User: Which surface of this cysteine proteinase from Exidia glandulosa does the minibinder cover?

Target: MLNEEIVYGGLCALASVYPTHVPEFAFFTTYDHTTWHDSRSVRSIWKRVRSTSFWARHVILVPIHDVNHWMLAIVRPQEARIDILDSLADDKLWEEHAKHTADMMTALLHEAEAIHDIQLNIPTPWVAAPLEVDALQTSNYRDCGVWVLVVAAALLKGKQSTGLSDDEIPAFRRFLYHAIATLGSST

Starting binder: MSKEDIFEYLKILVIALLDSFDAKTEEEFDKVIKKAKEKLRGFIEELKKKGVKVPEEFSEFLKQ

Computed backbone of the complex, before any changes:
Amino acid sequence: MLNEEIVYGGLCALASVYPTHVPEFAFFTTYDHTTWHDSRSVRSIWKRVRSTSFWARHVILVPIHDVNHWMLAIVRPQEARIDILDSLADDKLWEEHAKHTADMMTALLHEAEAIHDIQLNIPTPWVAAPLEVDALQTSNYRDCGVWVLVVAAALLKGKQSTGLSDDEIPAFRRFLYHAIATLGSST
Amino acid sequence: MSKEDIFEYLKILVIALLDSFDAKTEEEFDKVIKKAKEKLRGFIEELKKKGVKVPEEFSEFLKQ
């Protein structure tokens, strides 16, 4: 089993256990950011993500997979804000991914306005920043996807950080991190 | 183990991860760990009854 399948499977598992009837969140697929980068096809992305009702959610999670590297864009449309999680701390790439995410979101939100005959009043311009957490200072490629999963879970629970670096109780979360990473390394 | 088996294993871990954020005491944290281990043991036992080979790595978490 490939490390990519563990990360993708984990994100799918998170999405599958999140209540769809009262979600603050919309999960995009791992193909949406790539589709935008390669073709800018609003229609193709719309068909995949419209069932999430993303235009009505407070937070949109956009996985980004770029050649053995996992990142996460955290989009808050009502604030016109995008945070980029990059566990490898590659400060050269986050701005490009943030720009592509903003352009994609603008196009998709306009599509939602047109199709549903509504106004969303997104307070553009988009403001983007790297997501900073102490536990992301050094990591290998095997761990980048696990950090995506941990941050996504923290967000689903309404936390502003992972909590992994601060408390005796987060030891369980670190233990799960190692268990997931072990599955990725053994396959 | 199939991709579907690995996915079910991951769901148990992810649920435990989400529950861990609600734990505020060491006792609550221990309960989350115990519940997750019980679910994983049950799932692994089901796989073994079906003749599925389960690599030792999937049992590593349960030793602790």

Expert: It covers a largely hydrophobic face formed by the target's helices around Ala13, Ala153 and Phe172 to Leu183, with Lys157 and Lys159 at one edge. The binder's first helix lies across this face, flanked by its second and third. All structures and binding effects here are a computer model's plausible guesses, not measurements.

User: What does Val14→Ala do in the binder's first helix?

Expert: It is predicted to bind far more tightly. Both side chains touch target Ala13 and Leu14, so the contacts alone don't explain the gain. Possibly the smaller residue lets the helices sit closer. This becomes the working design.

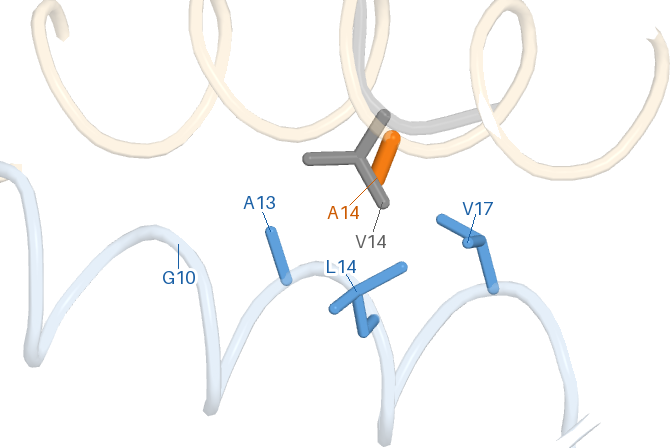
Binder Val14→Ala near target Gly10, Ala13, Leu14 and Val17, with the old side chain gray, the new one orange and target residues blue. In every panel, a dashed line is a polar contact in that particular model; only those that persist from model to model count as bonds in the text.

User: And Lys11→Leu/Pro55→Thr?

Expert: The pair is predicted to be very harmful and is dropped. Binder Lys11 lies against target Ala13 and Val17, and Pro55, in a loop, meets target Ser186. After the change the binder cannot be placed reliably, and either substitution could be responsible.

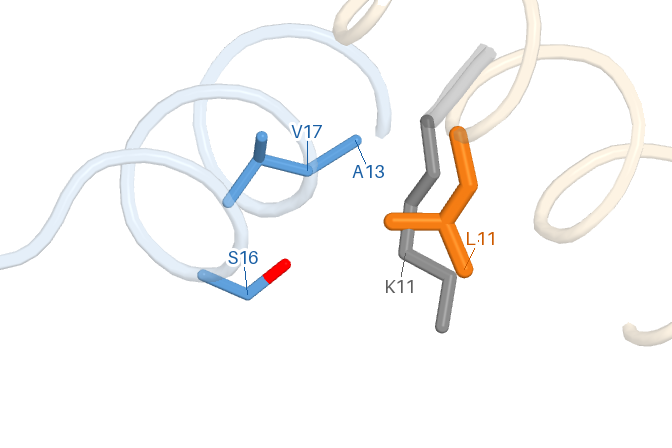
Binder Lys11→Leu near target Ala13, Ser16 and Val17.

User: What about Leu10→Val?

Expert: Predicted binding is much weaker, so leucine stays. It rests against target Gly9, Gly10 and Leu183, which valine only grazes. Glycines have no side chain, so the binder probably needs leucine's length to fill the space above them.

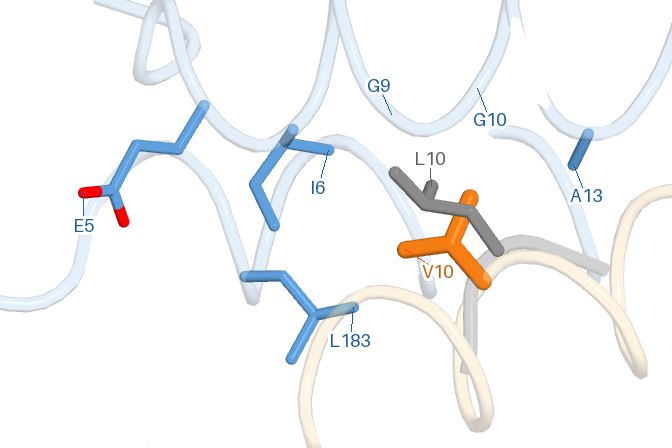
Binder Leu10→Val near target Gly9, Gly10, Ala13 and Leu183.

User: How does Leu18→Phe/Phe21→Leu/Phe29→Tyr fare?

Expert: This step is predicted to be helpful, and all three join the working design. Binder Phe18 keeps leucine's contacts with target Leu14, Tyr18, Ala153 and Lys157, adds Val17 and Leu156, and makes a backbone hydrogen bond to Lys157. Binder Leu21 covers much the same patch as before, around target Ala153 and Ala154. In the second helix, Tyr29 hydrogen-bonds to the backbone of target Gly163. The ring at 18 may fill its hydrophobic site better, but no substitution is isolated here.

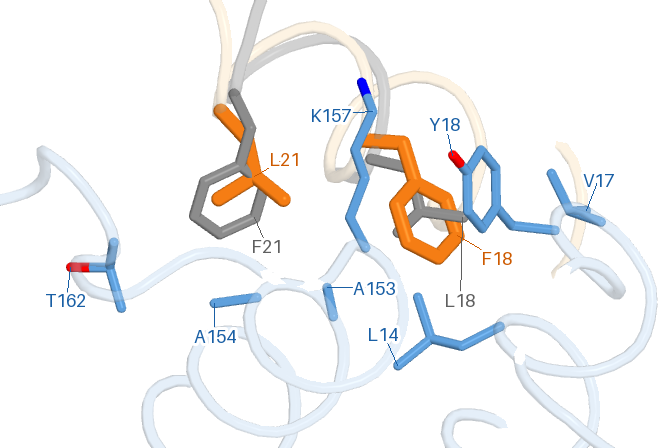
Binder Leu18→Phe/Phe21→Leu near target Leu14, Tyr18, Ala153 and Lys157.

User: What happens with Phe7→Met?

Expert: It is predicted to be harmless but no better, so Phe7 remains. The ring touches target Cys12 and Ala13, while methionine touches Gly9 and Ala13. Either hydrophobic side chain seems adequate.

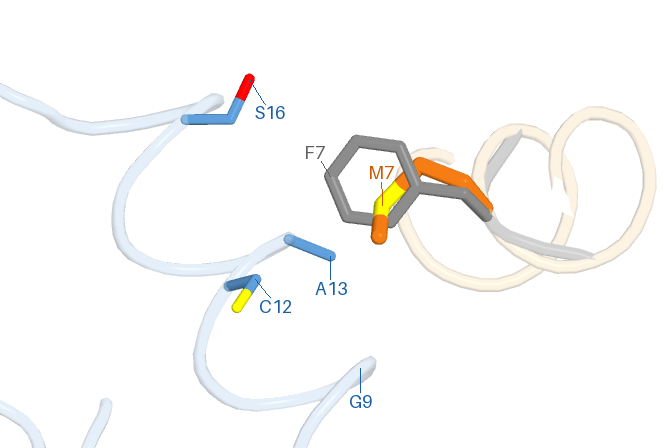
Binder Phe7→Met near target Gly9, Cys12, Ala13 and Ser16.

User: And Tyr29→Phe on its own?

Expert: Predicted binding is about the same, and tyrosine stays. Phenylalanine loses the hydrogen bond to target Gly163 and the contact with Leu164, but still meets Ile169 and Phe172. The hydroxyl looks dispensable, which suggests the earlier gain comes from binder positions 18 and 21.

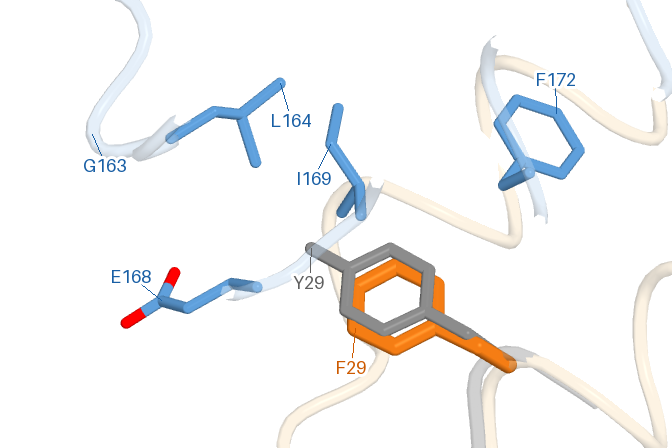
Binder Tyr29→Phe near target Gly163, Leu164, Ile169 and Phe172.

User: What does Leu17→Ile/Glu57→Arg do?

Expert: The design is predicted to bind more tightly, and both are carried forward. Binder Ile17 keeps target Val150 while trading Ala153 and Phe172 for Leu14 and Leu176. In the third helix, Glu57 hardly reaches target Thr182, whereas arginine hydrogen-bonds to its backbone and also meets Ser185. A better hydrophobic fit, the long hydrogen-bond donor or both could account for the gain.

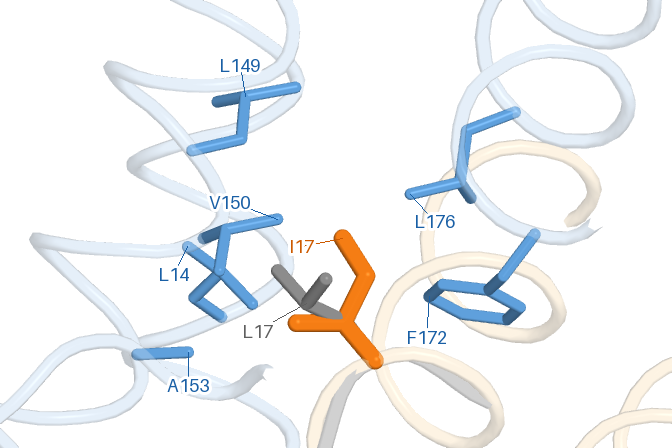
Binder Leu17→Ile near target Leu14, Val150, Ala153, Phe172 and Leu176.

User: What about Leu10→Ala/Phe18→Leu/Ser20→Leu?

Expert: These are predicted to be strongly harmful together, and none is kept. Binder Ala10 loses target Gly9 and only brushes Leu183, while Leu18 gives up target Val17 and Leu156. Binder Leu20 touches target Phe172, as serine does. The shortening at 10 echoes the valine result, though the blame may be shared.

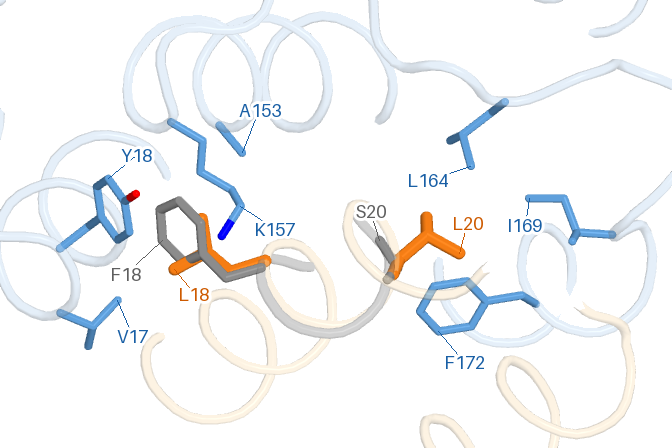
Binder Phe18→Leu/Ser20→Leu near target Val17, Tyr18, Ala153 and Phe172.

User: And Met1→His/Leu10→Gly/Phe58→Met?

Expert: Much weaker binding is predicted, leaving the working design unchanged. Neither His1 nor Gly10 holds a lasting contact with the target, though Met1 has little to lose. In the third helix, Met58 keeps target Thr182 but loses Leu183. Stripping cover from that leucine at both 10 and 58 plausibly hurts, and glycine may also loosen the binder's helix.

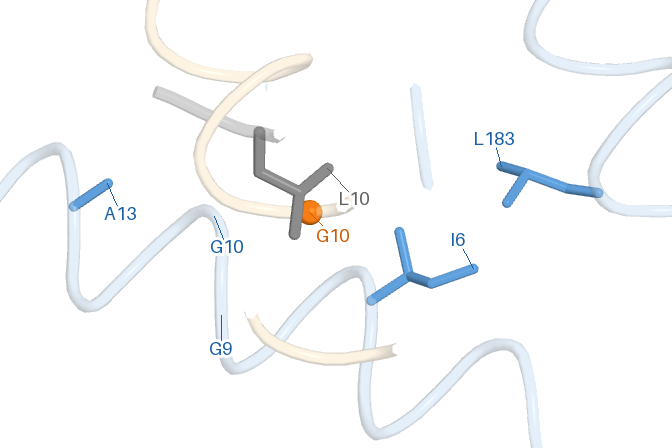
Binder Leu10→Gly near target Ile6, Gly9, Gly10 and Leu183.

User: How does Ile15→Trp/Ala16→Phe turn out?

Expert: It is predicted to be harmful and is set aside. Binder Trp15 touches only target Val17, as isoleucine does. Binder Phe16 reaches target Phe172, Phe175 and Leu176, far beyond alanine, but binder Tyr29 and Ile33 lose their hold on Phe172. The new ring may be displacing useful neighbors.

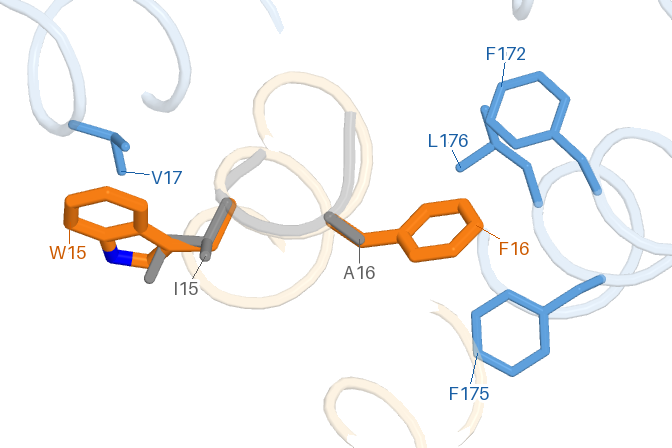
Binder Ile15→Trp/Ala16→Phe near target Val17, Phe172, Phe175 and Leu176.

User: What does Ala14→Val do in this background?

Expert: The design is predicted to bind more weakly, so alanine stays. Valine gains target Gly10 but loses Val17, while binder Ile17 loses target Leu14 and binder Phe18 loses target Val17. This fits the first step: extra bulk probably props the helices apart.

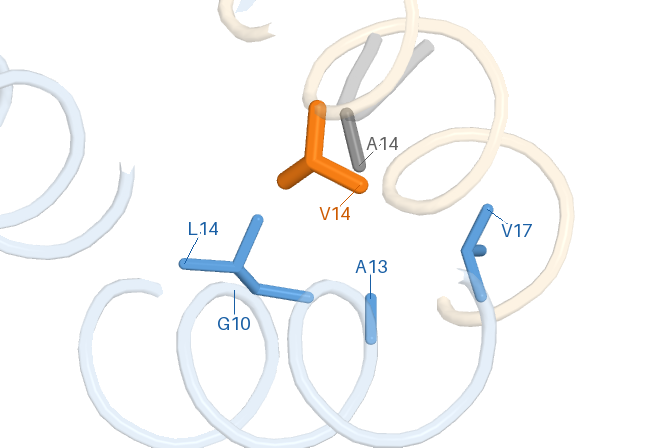
Binder Ala14→Val near target Gly10, Ala13, Leu14 and Val17.

User: And Val32→Asn in the second helix?

Expert: The prediction is that it is harmless, with no gain to carry forward. Valine touches target Phe172, and asparagine has no stable target contact. That contact appears expendable, perhaps because other binder residues surround the same ring.

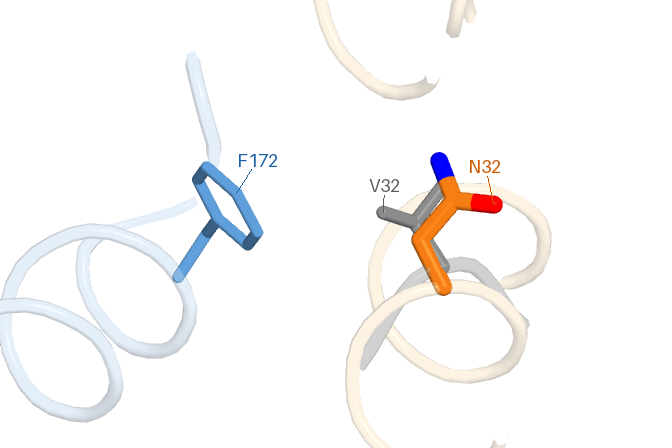
Binder Val32→Asn near target Phe172.

User: What about Leu10→Ala/Tyr29→Phe?

Expert: This is predicted to be very harmful and is discarded. Binder Ala10 again loses target Gly9 and scarcely reaches Leu183, while Phe29 retains target Ile169 and Phe172. Since Tyr29→Phe alone is neutral in an earlier background, the loss of Leu10 is the likely cause.

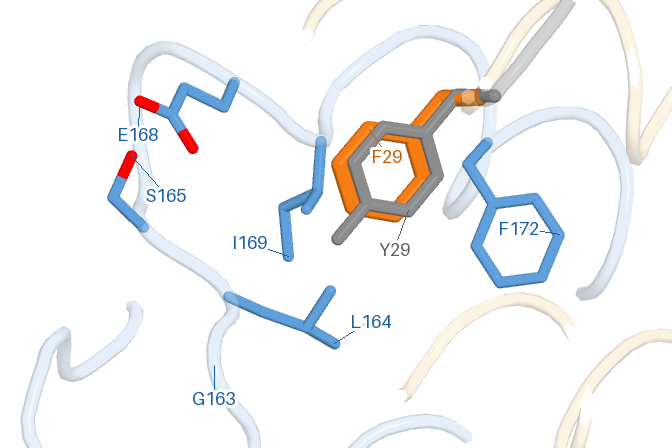
Binder Tyr29→Phe near target Leu164, Ile169 and Phe172.

User: What comes of Phe18→Val/Arg57→His?

Expert: Binding is predicted to be far weaker, and neither is adopted. Binder Val18 keeps only target Tyr18 and Lys157 from the ring's broad patch. Binder His57 loses the hydrogen bond to target Thr182 and meets Ser186 instead. Both replacements are shorter, and either loss of reach could matter.

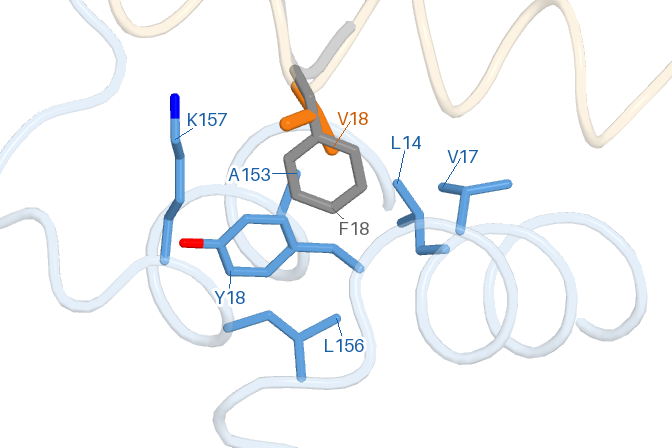
Binder Phe18→Val near target Leu14, Tyr18, Ala153, Leu156 and Lys157.

User: And Tyr29→Leu?

Expert: Essentially no change in binding is predicted, so Tyr29 remains. Leucine meets the same target residues, Ile169 and Phe172. The site seems to accept a hydrophobic side chain with or without a ring.

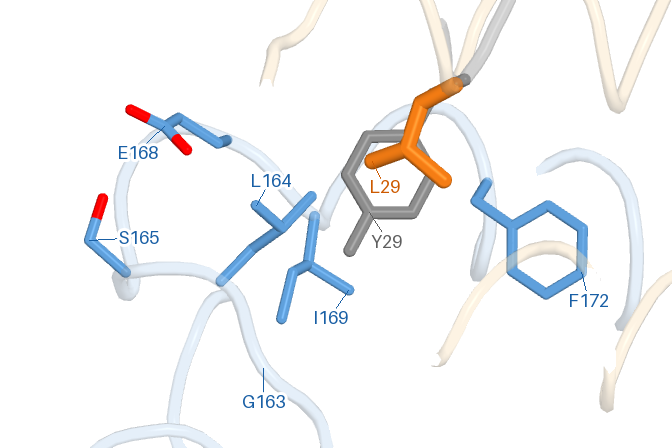
Binder Tyr29→Leu near target Leu164, Ile169 and Phe172.

User: How about Ala14→Val/Arg57→Asp?

Expert: The combination is predicted to be severely harmful and is left behind. Binder Val14 again loses target Val17, and the short, acidic Asp57 cannot replace arginine's hydrogen bond to the Thr182 backbone of the target. The drop exceeds that for Ala14→Val alone, suggesting that Arg57 contributes in its own right.

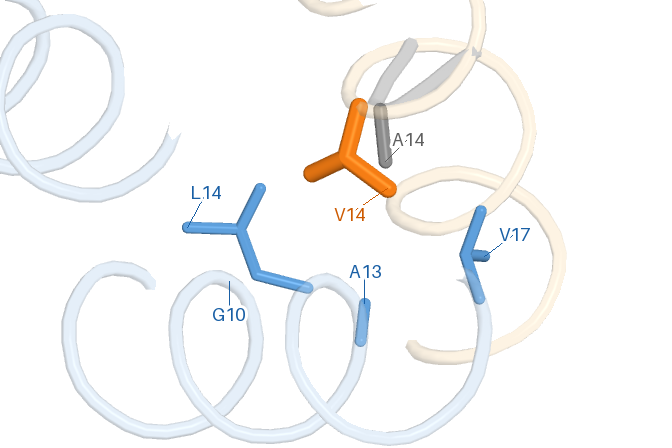
Binder Ala14→Val near target Gly10, Ala13, Leu14 and Val17.

User: What does Leu13→Phe/Phe18→Met/Tyr29→Arg do?

Expert: It is predicted to bind more weakly, so the working design stands. Binder Phe13 keeps target Phe175 and trades Ala179 for Leu149, Phe172 and Leu176, while binder Ile17 loses Leu176, possibly through crowding. Binder Met18 loses target Val17. Binder Arg29 forms a salt bridge with target Glu168 but leaves Ile169 and Phe172. The new contacts apparently don't repay the losses, though the individual effects can't be separated.

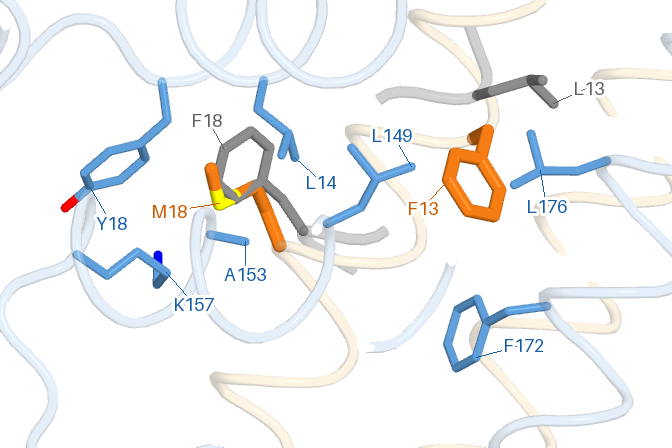
Binder Leu13→Phe/Phe18→Met near target Leu14, Tyr18, Leu149, Phe172 and Leu176.

User: Which design is best overall, and what does this target want?

Expert: The best carries Val14→Ala/Leu17→Ile/Leu18→Phe/Phe21→Leu/Phe29→Tyr/Glu57→Arg. It is predicted to bind far more tightly than the start, with a confidently modelled interface.

Final binder: MSKEDIFEYLKILAIAIFDSLDAKTEEEYDKVIKKAKEKLRGFIEELKKKGVKVPERFSEFLKQ

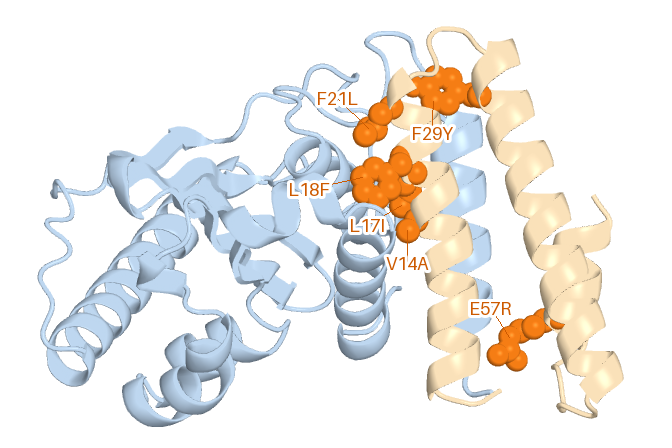
The whole final complex, with the target pale blue, the binder pale orange and side chains that differ from the start as orange spheres.

The predictions favor a closely fitted, hydrophobic first helix. The clearest preferences are leucine at binder position 10, reaching target Gly9 and Leu183, and a small alanine at 14, facing target Ala13, Leu14 and Val17. With less certainty, because they arrive in combinations, they favor Phe18 between target Leu14 and Lys157, aliphatic Ile17 and Leu21 near target Val150 and Ala154, and Arg57 donating a hydrogen bond to the backbone of target Thr182.

Binder position 7 accepts phenylalanine or methionine, 29 accepts tyrosine, phenylalanine or leucine, and 32 tolerates asparagine. The predictions argue against shortening Leu10 or enlarging Ala14 and, more tentatively, against shrinking Phe18 or Arg57 or crowding target Phe172 with new rings at binder positions 13 and 16.